# An antibody Fv against a cupin domain

A tyrosine on one of the target's strands sits amid the antibody's heavy and light chains, its ring and backbone both within their reach. The target is a cupin type-2 domain-containing protein from Bacillaceae, possibly just one domain of it. All structures and binding effects here are computed, reflecting how a model judges the interface, and none is measured.

Target sequence: MTGFQRILISPQLETEGIEFIKNIIPKGSKSADFPAHRNGVKEYITISKGKLLALIGDQKFYLEAGDSIFFQANNKHQFENIGDTECHYYLIIDSYGV

Starting Fv: VH: EVQLVQSGAEVKKPGASVKVSCKASGYILSNLRIHWVRQAPGQGLEWMGRISTLFGNTNYAQKFQGRVTMTRDTSISTAYMELSRLRSDDTAVYYCARDRLHYWGQGTLVTVSS VL: QSVLTQPPSVSEAPRQRVTISCSGSSSDVARLDIHWYQQLPGKAPKLLIYYNHRRQAGVSDRFSGSKSGTSASLAISGLQSEDEADYYCAAWDDSLNAWVFGGGTKLTVL

Predicted structure:
């Protein structure tokens, strides 16, 4: 995954179980597969710029700036930039109590 | 696999209302943007409006403002479009579609006749 | 007001290539993301091309989309009788906060 940027907005605090991240996917790129899934981990995503394809399990969701999605992260998931600009999205990974 | 399944055909008299349903299977409706598009016999496609099912926000085409209401019931993964004060030129197939019109329901024929 | 204009019909022989145009009258097609739909008789529209040039999963590579200046095009190569359908271009126009559809093009394979 070339040119992908992950910007930690919050400190990673293992005892807190919350990560707040800004991701930037260059034109023509995909995110990596999510490397680990635990039951109860949740992801909240809001798109701030561009167009995103979210593949969650076997389902596809086509999102643009202003769209949000919430899902259980115990499924395989991947994101693809399907626009002609950089794609920017904010991500909360919620593993509190997991 | 993504499926949108619509309610069956309806026959209405002028002045009545119709409510068409669009059930999403295989996912939770609360993460969707649902559009309604109609097609009169032998005519092209006409956008009626949309609902963002997460918060229930709606946006209606100006032509239908005041006659259309779009709602959802997330507990049964179903979106609805209601068109009131029907007239004969509302006879059309009504489609639901999701995201940026990426997936479409099968269509619902609404016939308005005296 | 934004209007997407398509020829009402096009025809071409089997195995040949056809192009269907989509142009704006008062709107700038360059600023719009154009999508293309196939509608077989009696069926719901089916997405072929989204965001100008991206092919939907399961759609044959005989279908391609492009955009240049004020015009977008759907190209279909290797025409087959099964390609006879109505074809629509469409775009979400932020300035109108609405979807805009072309009038549709009936393709005949002769």
């Amino acid at each position: 995954m070339t040119g992908f940027q992950r910007i930690l907005i919050s400190p990673q605090l293992e005892t807190e179980g919350i990560e707040f991240i800004k991701n930037i996917i260059p034109k023509g790129s995909k995110s990596a597969d999510f490397p680990a899934h635990r039951n109860g981990v949740k992801e909240y995503i809001t798109i701030s710029k561009g167009k995103l394809l979210a593949l969650i399990g076997d389902q596809k969701f086509y999102l643009e700036a202003g769209d949000s999605i919430f899902f259980q992260a115990n499924n395989k998931h991947q994101f693809e930039n399907i626009g002609d600009t950089e794609c920017h999205y904010y991500l909360i990974i919620d593993s509190y109590g997991v | 696999e993504v499926q949108l399944v619509q309610s069956g055909a309806e026959v209405k008299k002028p002045g009545a209302s119709v409510k068409v349903s669009c059930k999403a299977s295989g996912y939770i409706l609360s993460n969707l943007r649902i559009h309604w598009v109609r097609q009169a016999p032998g005519q092209g496609l006409e956008w009626m409006g949309r609902i963002s099912t997460l918060f229930g926000n709606t946006n209606y085409a100006q032509k239908f403002q005041g006659r259309v209401t779009m709602t959802r019931d997330t507990s049964i993964s179903t979106a609805y479009m209601e068109l009131s004060r029907l007239r004969s030129d509302d006879t059309a197939v009504y489609y639901c579609a999701r995201d940026r019109l990426h997936y479409w329901g099968q269509g619902t024929l609404v016939t308005v006749s005296s | 007001q934004s209007v997407l204009t398509q020829p009402p019909s096009v025809s071409e022989a089997p195995r040949q290539r056809v192009t269907i145009s989509c142009s704006g009258s008062s709107s700038d097609v360059a600023r719009l993301d154009i999508h293309w739909y196939q509608q077989l008789p009696g069926k719901a529209p089916k997405l072929l091309i989204y965001y100008n040039h991206r092919r939907q999963a399961g759609v044959s590579d005989r279908f391609s989309g492009s955009k240049s200046g004020t015009s977008a095009s759907l190209a279909i190569s290797g025409l087959q009788s099964e390609d006879e359908a109505d074809y629509y271009c469409a775009a979400w126009d932020d300035s109108l906060n609405a979807w805009v559809f072309g009038g549709g093009t009936k393709l005949t394979v002769l």

That tyrosine is Tyr62. Target residues have no prefix, while H: and L: mark the binder's heavy and light chains, each numbered sequentially. Every trial alters the running best, initially the starting Fv, and is compared with it.

## The heavy-chain loops

Problem 1. H:Ile28, in CDR-H1, has no steady contact with the target. Is the H:Ile28Trp variant predicted to be a weaker or stronger partner?

Solution. Apparently neither, and the change is dropped. Tryptophan finds no lasting partner either. Nearby, H:Tyr27 reaches Phe71 and the Gln72 backbone, and H:Leu29 meets Phe61, without evident benefit.

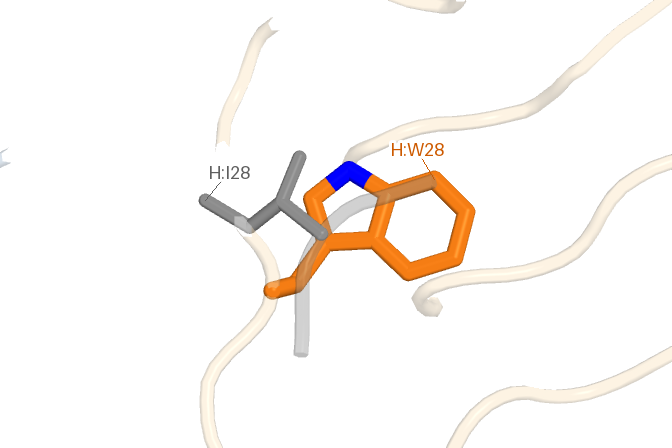
H:Ile28Trp, with the old side chain gray and the new one orange; target residues, blue in these close-ups, are too distant to appear. Each close-up shows one of several predicted models, with close polar atoms joined by dashes; some don't hold up in repeat predictions, and the text doesn't count them.

Problem 2. H:Arg100, in CDR-H3, lies against Glu64 and forms a salt bridge with it. If the binder carried H:Arg100Gln, would its predicted binding get stronger?

Solution. Yes, and this becomes the running best. Glutamine still rests against Glu64 and hydrogen-bonds to the Tyr62 backbone. A neutral amide that engages the strand seems worth more here than the charge pair.

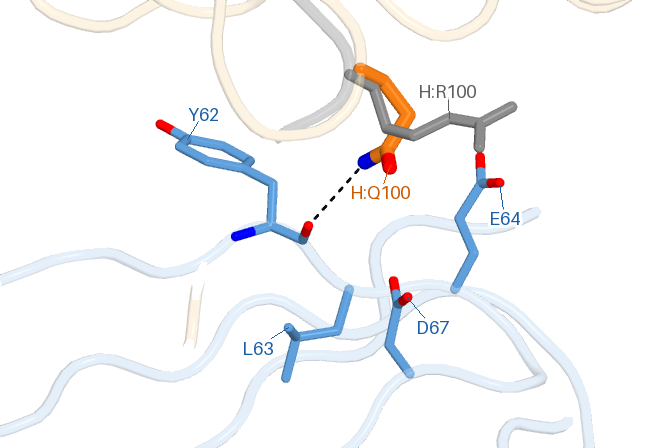
H:Arg100Gln beside Tyr62, Leu63, Glu64 and Asp67.

Problem 3. H:Gln100Glu turns that amide, which touches Glu64 and the Tyr62 backbone, into an acid. Classify its predicted effect as affinity-enhancing, affinity-reducing or neutral.

Solution. Affinity-reducing in the model, so glutamine stays. Glutamate loses the backbone bond and sits near the like-charged Glu64. It pairs with Lys51, which L:Asp33 gives up, while Glu64 gains a salt bridge to H:Arg33 and loses its hydrogen bond to L:Tyr51. Repulsion and the lost bonds probably outweigh the new pairings.

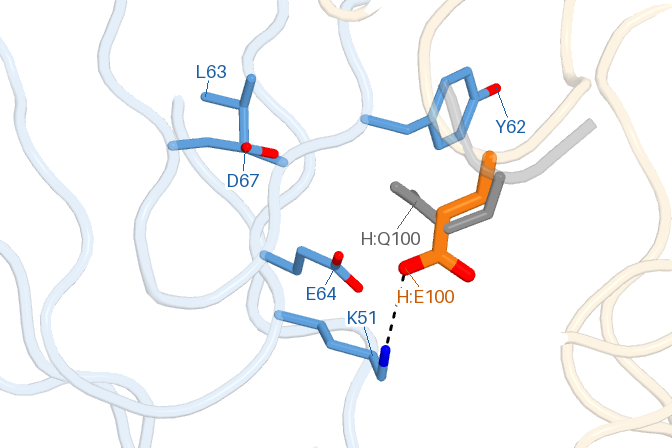
H:Gln100Glu with Lys51, Tyr62, Glu64 and Asp67.

Problem 4. H:Asn31, in CDR-H1, touches Phe61 and Ile69 and hydrogen-bonds to the Phe70 backbone. Should H:Asn31Val make a weaker or stronger partner?

Solution. Neither, by prediction, and asparagine remains. Valine keeps no steady contact, which suggests that asparagine's interactions bring little net gain.

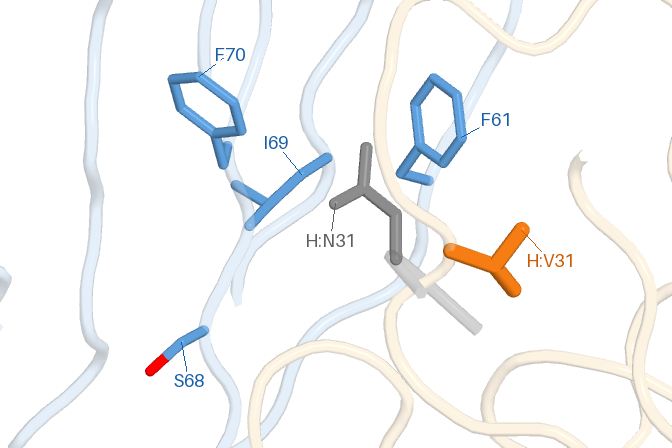
H:Asn31Val near Phe61, Ser68, Ile69 and Phe70.

Problem 5. H:Gln100Ile puts a branched hydrocarbon where glutamine meets Glu64 and the Tyr62 backbone. Would the modelled binding get stronger?

Solution. No, it is predicted to weaken sharply, and the change is discarded. Isoleucine leans on Tyr62, but the pose shifts and H:Asp99 loses its hold on that residue. New contacts from H:His102 to the Lys60 backbone and L:Tyr50 to Ile82 do not compensate. A side chain unable to hydrogen-bond seems ill suited to this polar spot.

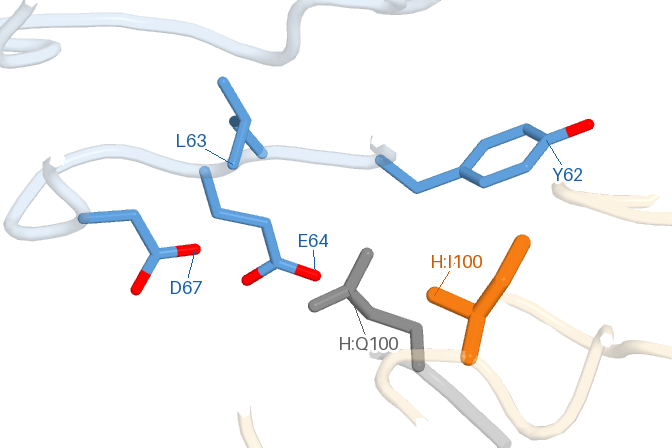
H:Gln100Ile beside Tyr62, Leu63, Glu64 and Asp67.

## CDR-L2 and neighboring CDR-H3

Problem 6. L:Arg54, in CDR-L2, forms a salt bridge with Glu80 and rests on Ile82. Classify L:Arg54Leu by its expected effect on affinity.

Solution. Neutral in the prediction, and it is not kept. Leucine only grazes Ile82. The lost salt bridge apparently matters little, perhaps because water competes well for those charges.

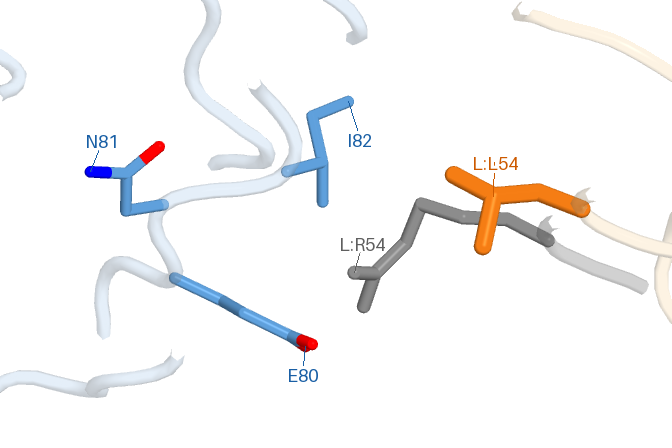
L:Arg54Leu facing Glu80, Asn81 and Ile82.

Problem 7. L:Tyr51, also in CDR-L2, lies against Lys51 and Ile82 and hydrogen-bonds to Glu64. Is L:Tyr51Trp predicted to be a weaker or stronger partner?

Solution. Weaker, it appears, so tyrosine stays. Tryptophan preserves the packing but not the Glu64 bond. Although H:Gln100 gains a bond to Asp67, L:Arg54 parts from Glu80 and L:Gln56 from Tyr62. The larger ring probably disturbs the loop while removing a useful hydroxyl.

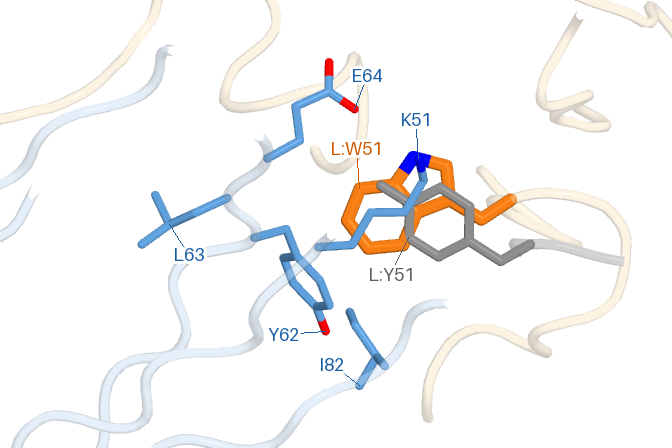
L:Tyr51Trp among Lys51, Tyr62, Glu64 and Ile82.

Problem 8. H:Asp99, in CDR-H3, nestles against Tyr62 and hydrogen-bonds to its backbone. If the binder carried H:Asp99Lys, would its computed binding get stronger?

Solution. No, the prediction is far weaker, and aspartate is retained. The variant has no reliable docked arrangement, so its contacts cannot be read. A long, positive side chain plausibly cannot replace a short hydrogen-bond acceptor.

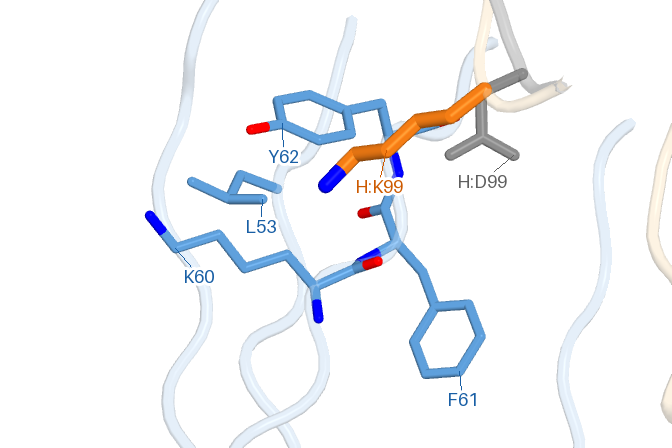
H:Asp99Lys laid onto the earlier design's pose, with Leu53, Lys60, Phe61 and Tyr62.

Problem 9. L:Ala57, in CDR-L2, just brushes Lys60. Classify the predicted effect of L:Ala57Pro on affinity.

Solution. Neutral, as modelled, and alanine stays. Proline skims Lys60 and Tyr62, probably too lightly to matter.

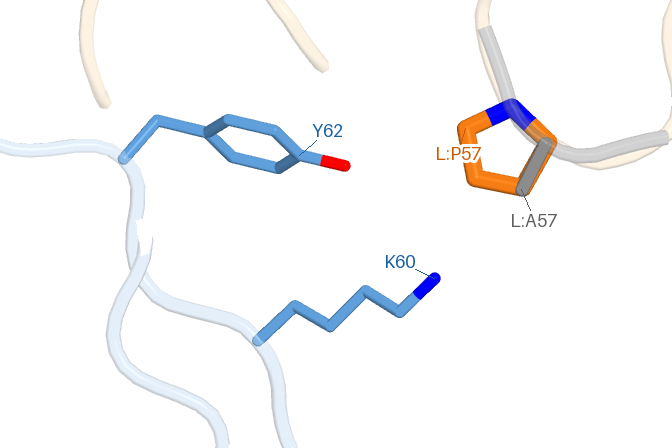
L:Ala57Pro near Lys60 and Tyr62.

Problem 10. L:His53, in the same loop, makes only glancing contact with Asp84. Should L:His53Lys make a weaker or stronger partner?

Solution. Apparently neither, according to the model, and histidine remains. Lysine forms no steady contact. An opposite charge nearby evidently does not guarantee a salt bridge.

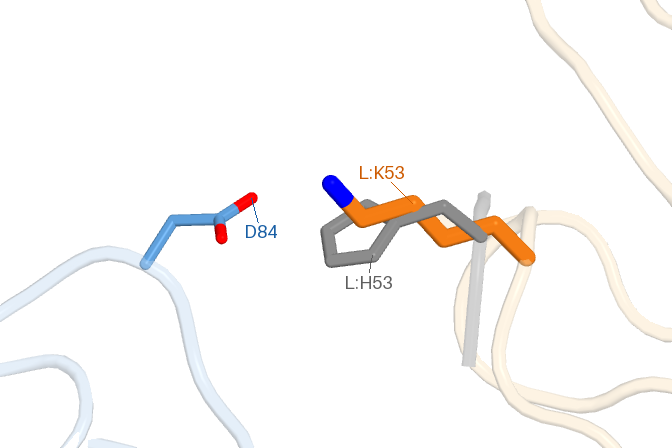
L:His53Lys near Asp84.

## CDR-H1 and the start of CDR-H3

Problem 11. H:Arg33, in CDR-H1, forms a salt bridge with Asp67. With H:Arg33Lys, would predicted binding get stronger?

Solution. Yes, and the change joins H:Gln100 in the running best. Lysine keeps the salt bridge and also settles against Asp67. Its slimmer tip may fit the space better while supplying the same charge.

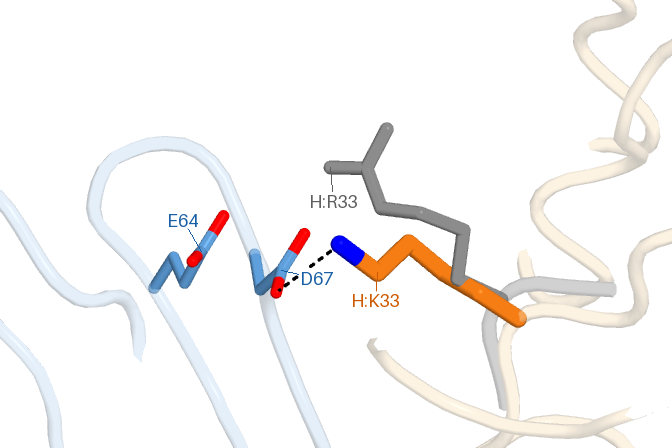
H:Arg33Lys with Glu64 and Asp67.

Problem 12. H:Asp99Thr puts a branched alcohol where aspartate touches Tyr62 and bonds to its backbone. Classify the expected effect on affinity.

Solution. Strongly affinity-reducing in the model, so it is set aside. Threonine only brushes Tyr62 and Asp67. H:Gln100 trades its Tyr62 backbone bond for one to Glu64, and L:Tyr51 lets go of Glu64. Aspartate may therefore position its neighbors as well as grip the strand.

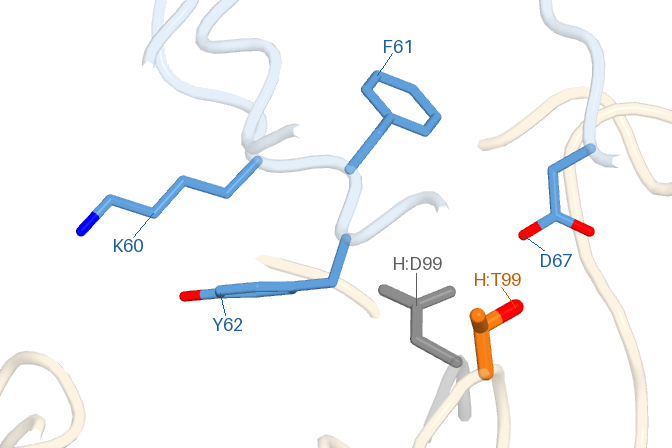
H:Asp99Thr with Lys60, Phe61, Tyr62 and Asp67.

Problem 13. In the running best, H:Tyr27 of CDR-H1 lies against Gln59 and Phe61 and hydrogen-bonds to the Lys60 backbone. Is H:Tyr27Phe predicted to be a weaker or stronger partner?

Solution. Neither, it seems, and tyrosine stays. Phenylalanine keeps the ring contacts without the hydrogen bond, so the hydroxyl looks dispensable.

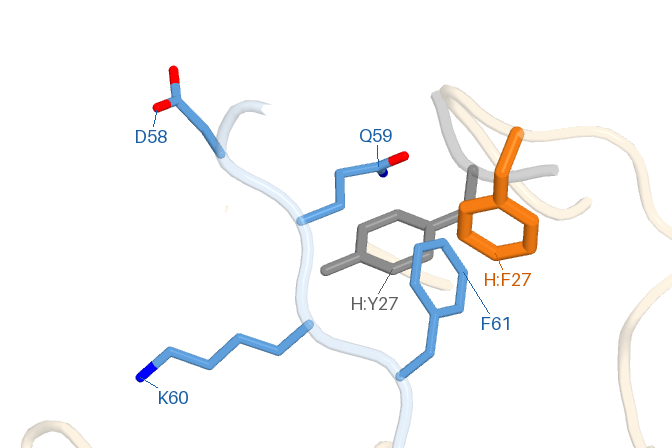
H:Tyr27Phe beside Asp58, Gln59, Lys60 and Phe61.

Problem 14. H:Asp99Ser replaces the aspartate that holds Tyr62 and its backbone with a smaller polar residue. Would modelled binding get stronger?

Solution. No, it is expected to weaken greatly, and the change is dropped. Serine touches Tyr62 without bonding to its backbone. H:Gln100 also loses that backbone and bonds to Asp67 instead. As with threonine, a hydroxyl seems unable to stand in for the carboxylate.

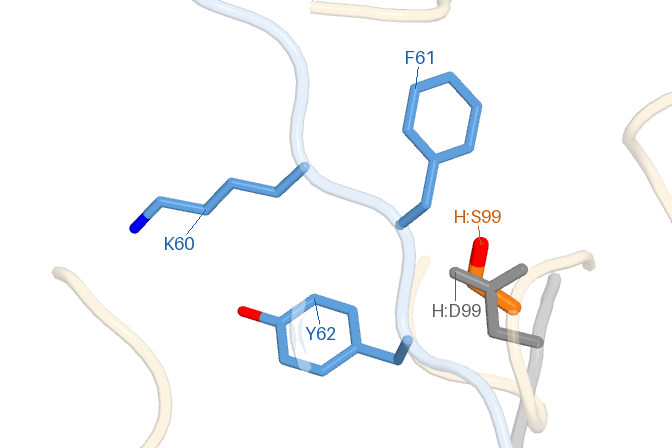
H:Asp99Ser with Lys60, Phe61 and Tyr62.

Problem 15. H:Asn31 still touches Phe61 and Ile69 and bonds to the Phe70 backbone. Classify the predicted effect of H:Asn31Ser on affinity.

Solution. Affinity-enhancing, as computed, giving a new running best. Serine keeps only the Phe70 bond. H:Tyr27 leaves Gln59, but H:Ile28 now touches Gln59 and bonds to it through its own backbone, and H:Leu29 reaches Ile56. A small residue that retains the hydrogen bond, as valine cannot, may let the loop seat more closely.

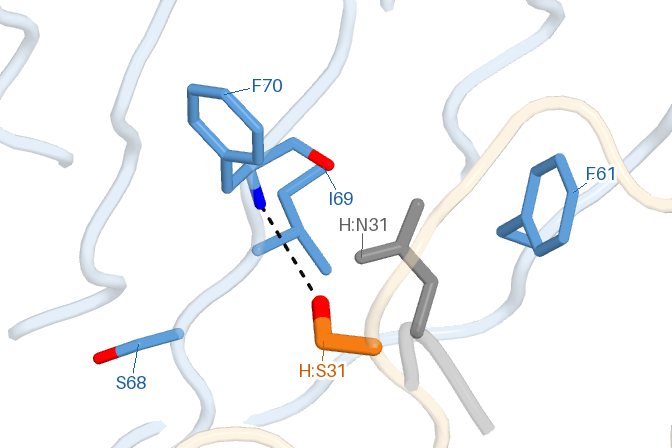
H:Asn31Ser near Phe61, Ser68, Ile69 and Phe70.

Problem 16. H:Leu29, in CDR-H1, now sits among Ile56, Phe61, Ile69 and Phe71. Should H:Leu29Glu make a weaker or stronger partner?

Solution. Apparently neither in the prediction, and leucine remains. Glutamate leaves that hydrophobic patch and rests against Phe70. Such a loss would ordinarily be costly, and the contacts do not explain the tolerance.

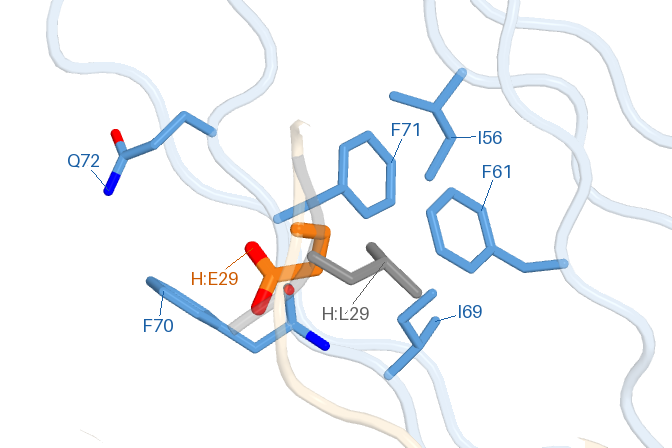
H:Leu29Glu with Ile56, Phe61, Ile69, Phe70 and Phe71.

Problem 17. H:Arg98, at the start of CDR-H3, hydrogen-bonds to the Lys60 backbone and lies along Phe61. If the binder carried H:Arg98Val, would its predicted binding get stronger?

Solution. No, it would be far weaker in the model, so arginine stays. Valine makes no steady contact. H:Tyr27 gains Gln59 and the Lys60 backbone and H:Ser31 meets Ile69, but H:Val2 and H:Ile28 lose their packing against Gln59, and H:Ile28 leaves Ile56. Valine probably lacks both the reach and the donor groups needed.

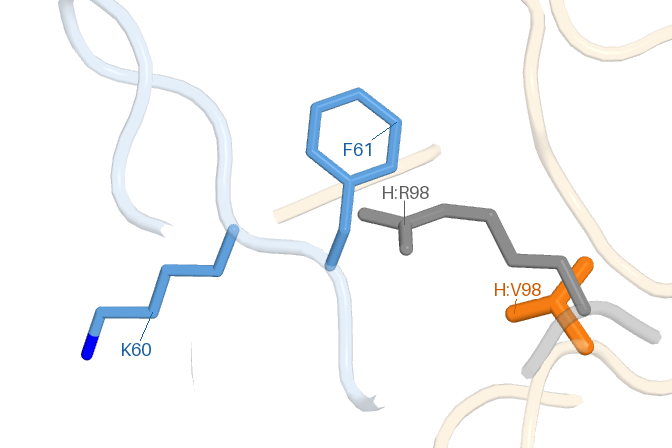
H:Arg98Val facing Lys60 and Phe61.

Problem 18. H:Arg98His puts a polar ring where arginine meets Phe61 and the Lys60 backbone. Classify its expected effect on affinity.

Solution. Strongly affinity-reducing by prediction, and it is not kept. Histidine has no stable target contact, and H:Leu29 slips away from Ile56 and Ile69. Histidine can donate a hydrogen bond but, like valine, is probably too short.

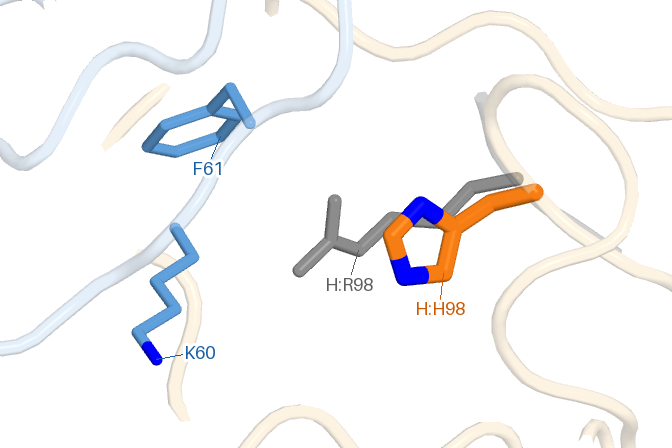
H:Arg98His facing Lys60 and Phe61.

## What the target wants

The best design overall carries H:Asn31Ser, H:Arg33Lys and H:Arg100Gln. It is predicted to bind far better than the starting Fv, with a confidently modelled interface.

Final Fv: VH: EVQLVQSGAEVKKPGASVKVSCKASGYILSSLKIHWVRQAPGQGLEWMGRISTLFGNTNYAQKFQGRVTMTRDTSISTAYMELSRLRSDDTAVYYCARDQLHYWGQGTLVTVSS VL: QSVLTQPPSVSEAPRQRVTISCSGSSSDVARLDIHWYQQLPGKAPKLLIYYNHRRQAGVSDRFSGSKSGTSASLAISGLQSEDEADYYCAAWDDSLNAWVFGGGTKLTVL

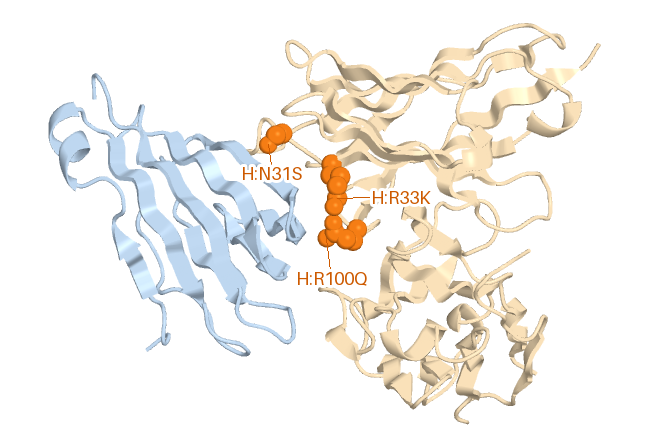
The whole final complex, with the target pale blue, the binder pale orange and the side chains that differ from the start as orange spheres.

Above all, the predictions favor CDR-H3 side chains that hydrogen-bond to the backbone from Lys60 to Tyr62: a long donor in H:Arg98, a short carboxylate in H:Asp99 and a neutral amide in H:Gln100. H:His102, H:Tyr103, L:Tyr50 and L:Gln56 also surround Tyr62, though their contributions are untested.

Around this core, the predictions favor lysine at H:33 for Asp67, a small hydroxyl at H:31 for the Phe70 backbone, and tyrosine at L:51 for Lys51, Glu64 and Ile82. The changes tried at H:27, H:28, H:29, L:53, L:54 and L:57 make little predicted difference, even when they remove attractive-looking contacts.

The modelled results argue against shortening H:Arg98, replacing H:Asp99 with lysine or a small alcohol, placing an acid or a branched hydrocarbon at H:100, and enlarging L:Tyr51 to tryptophan.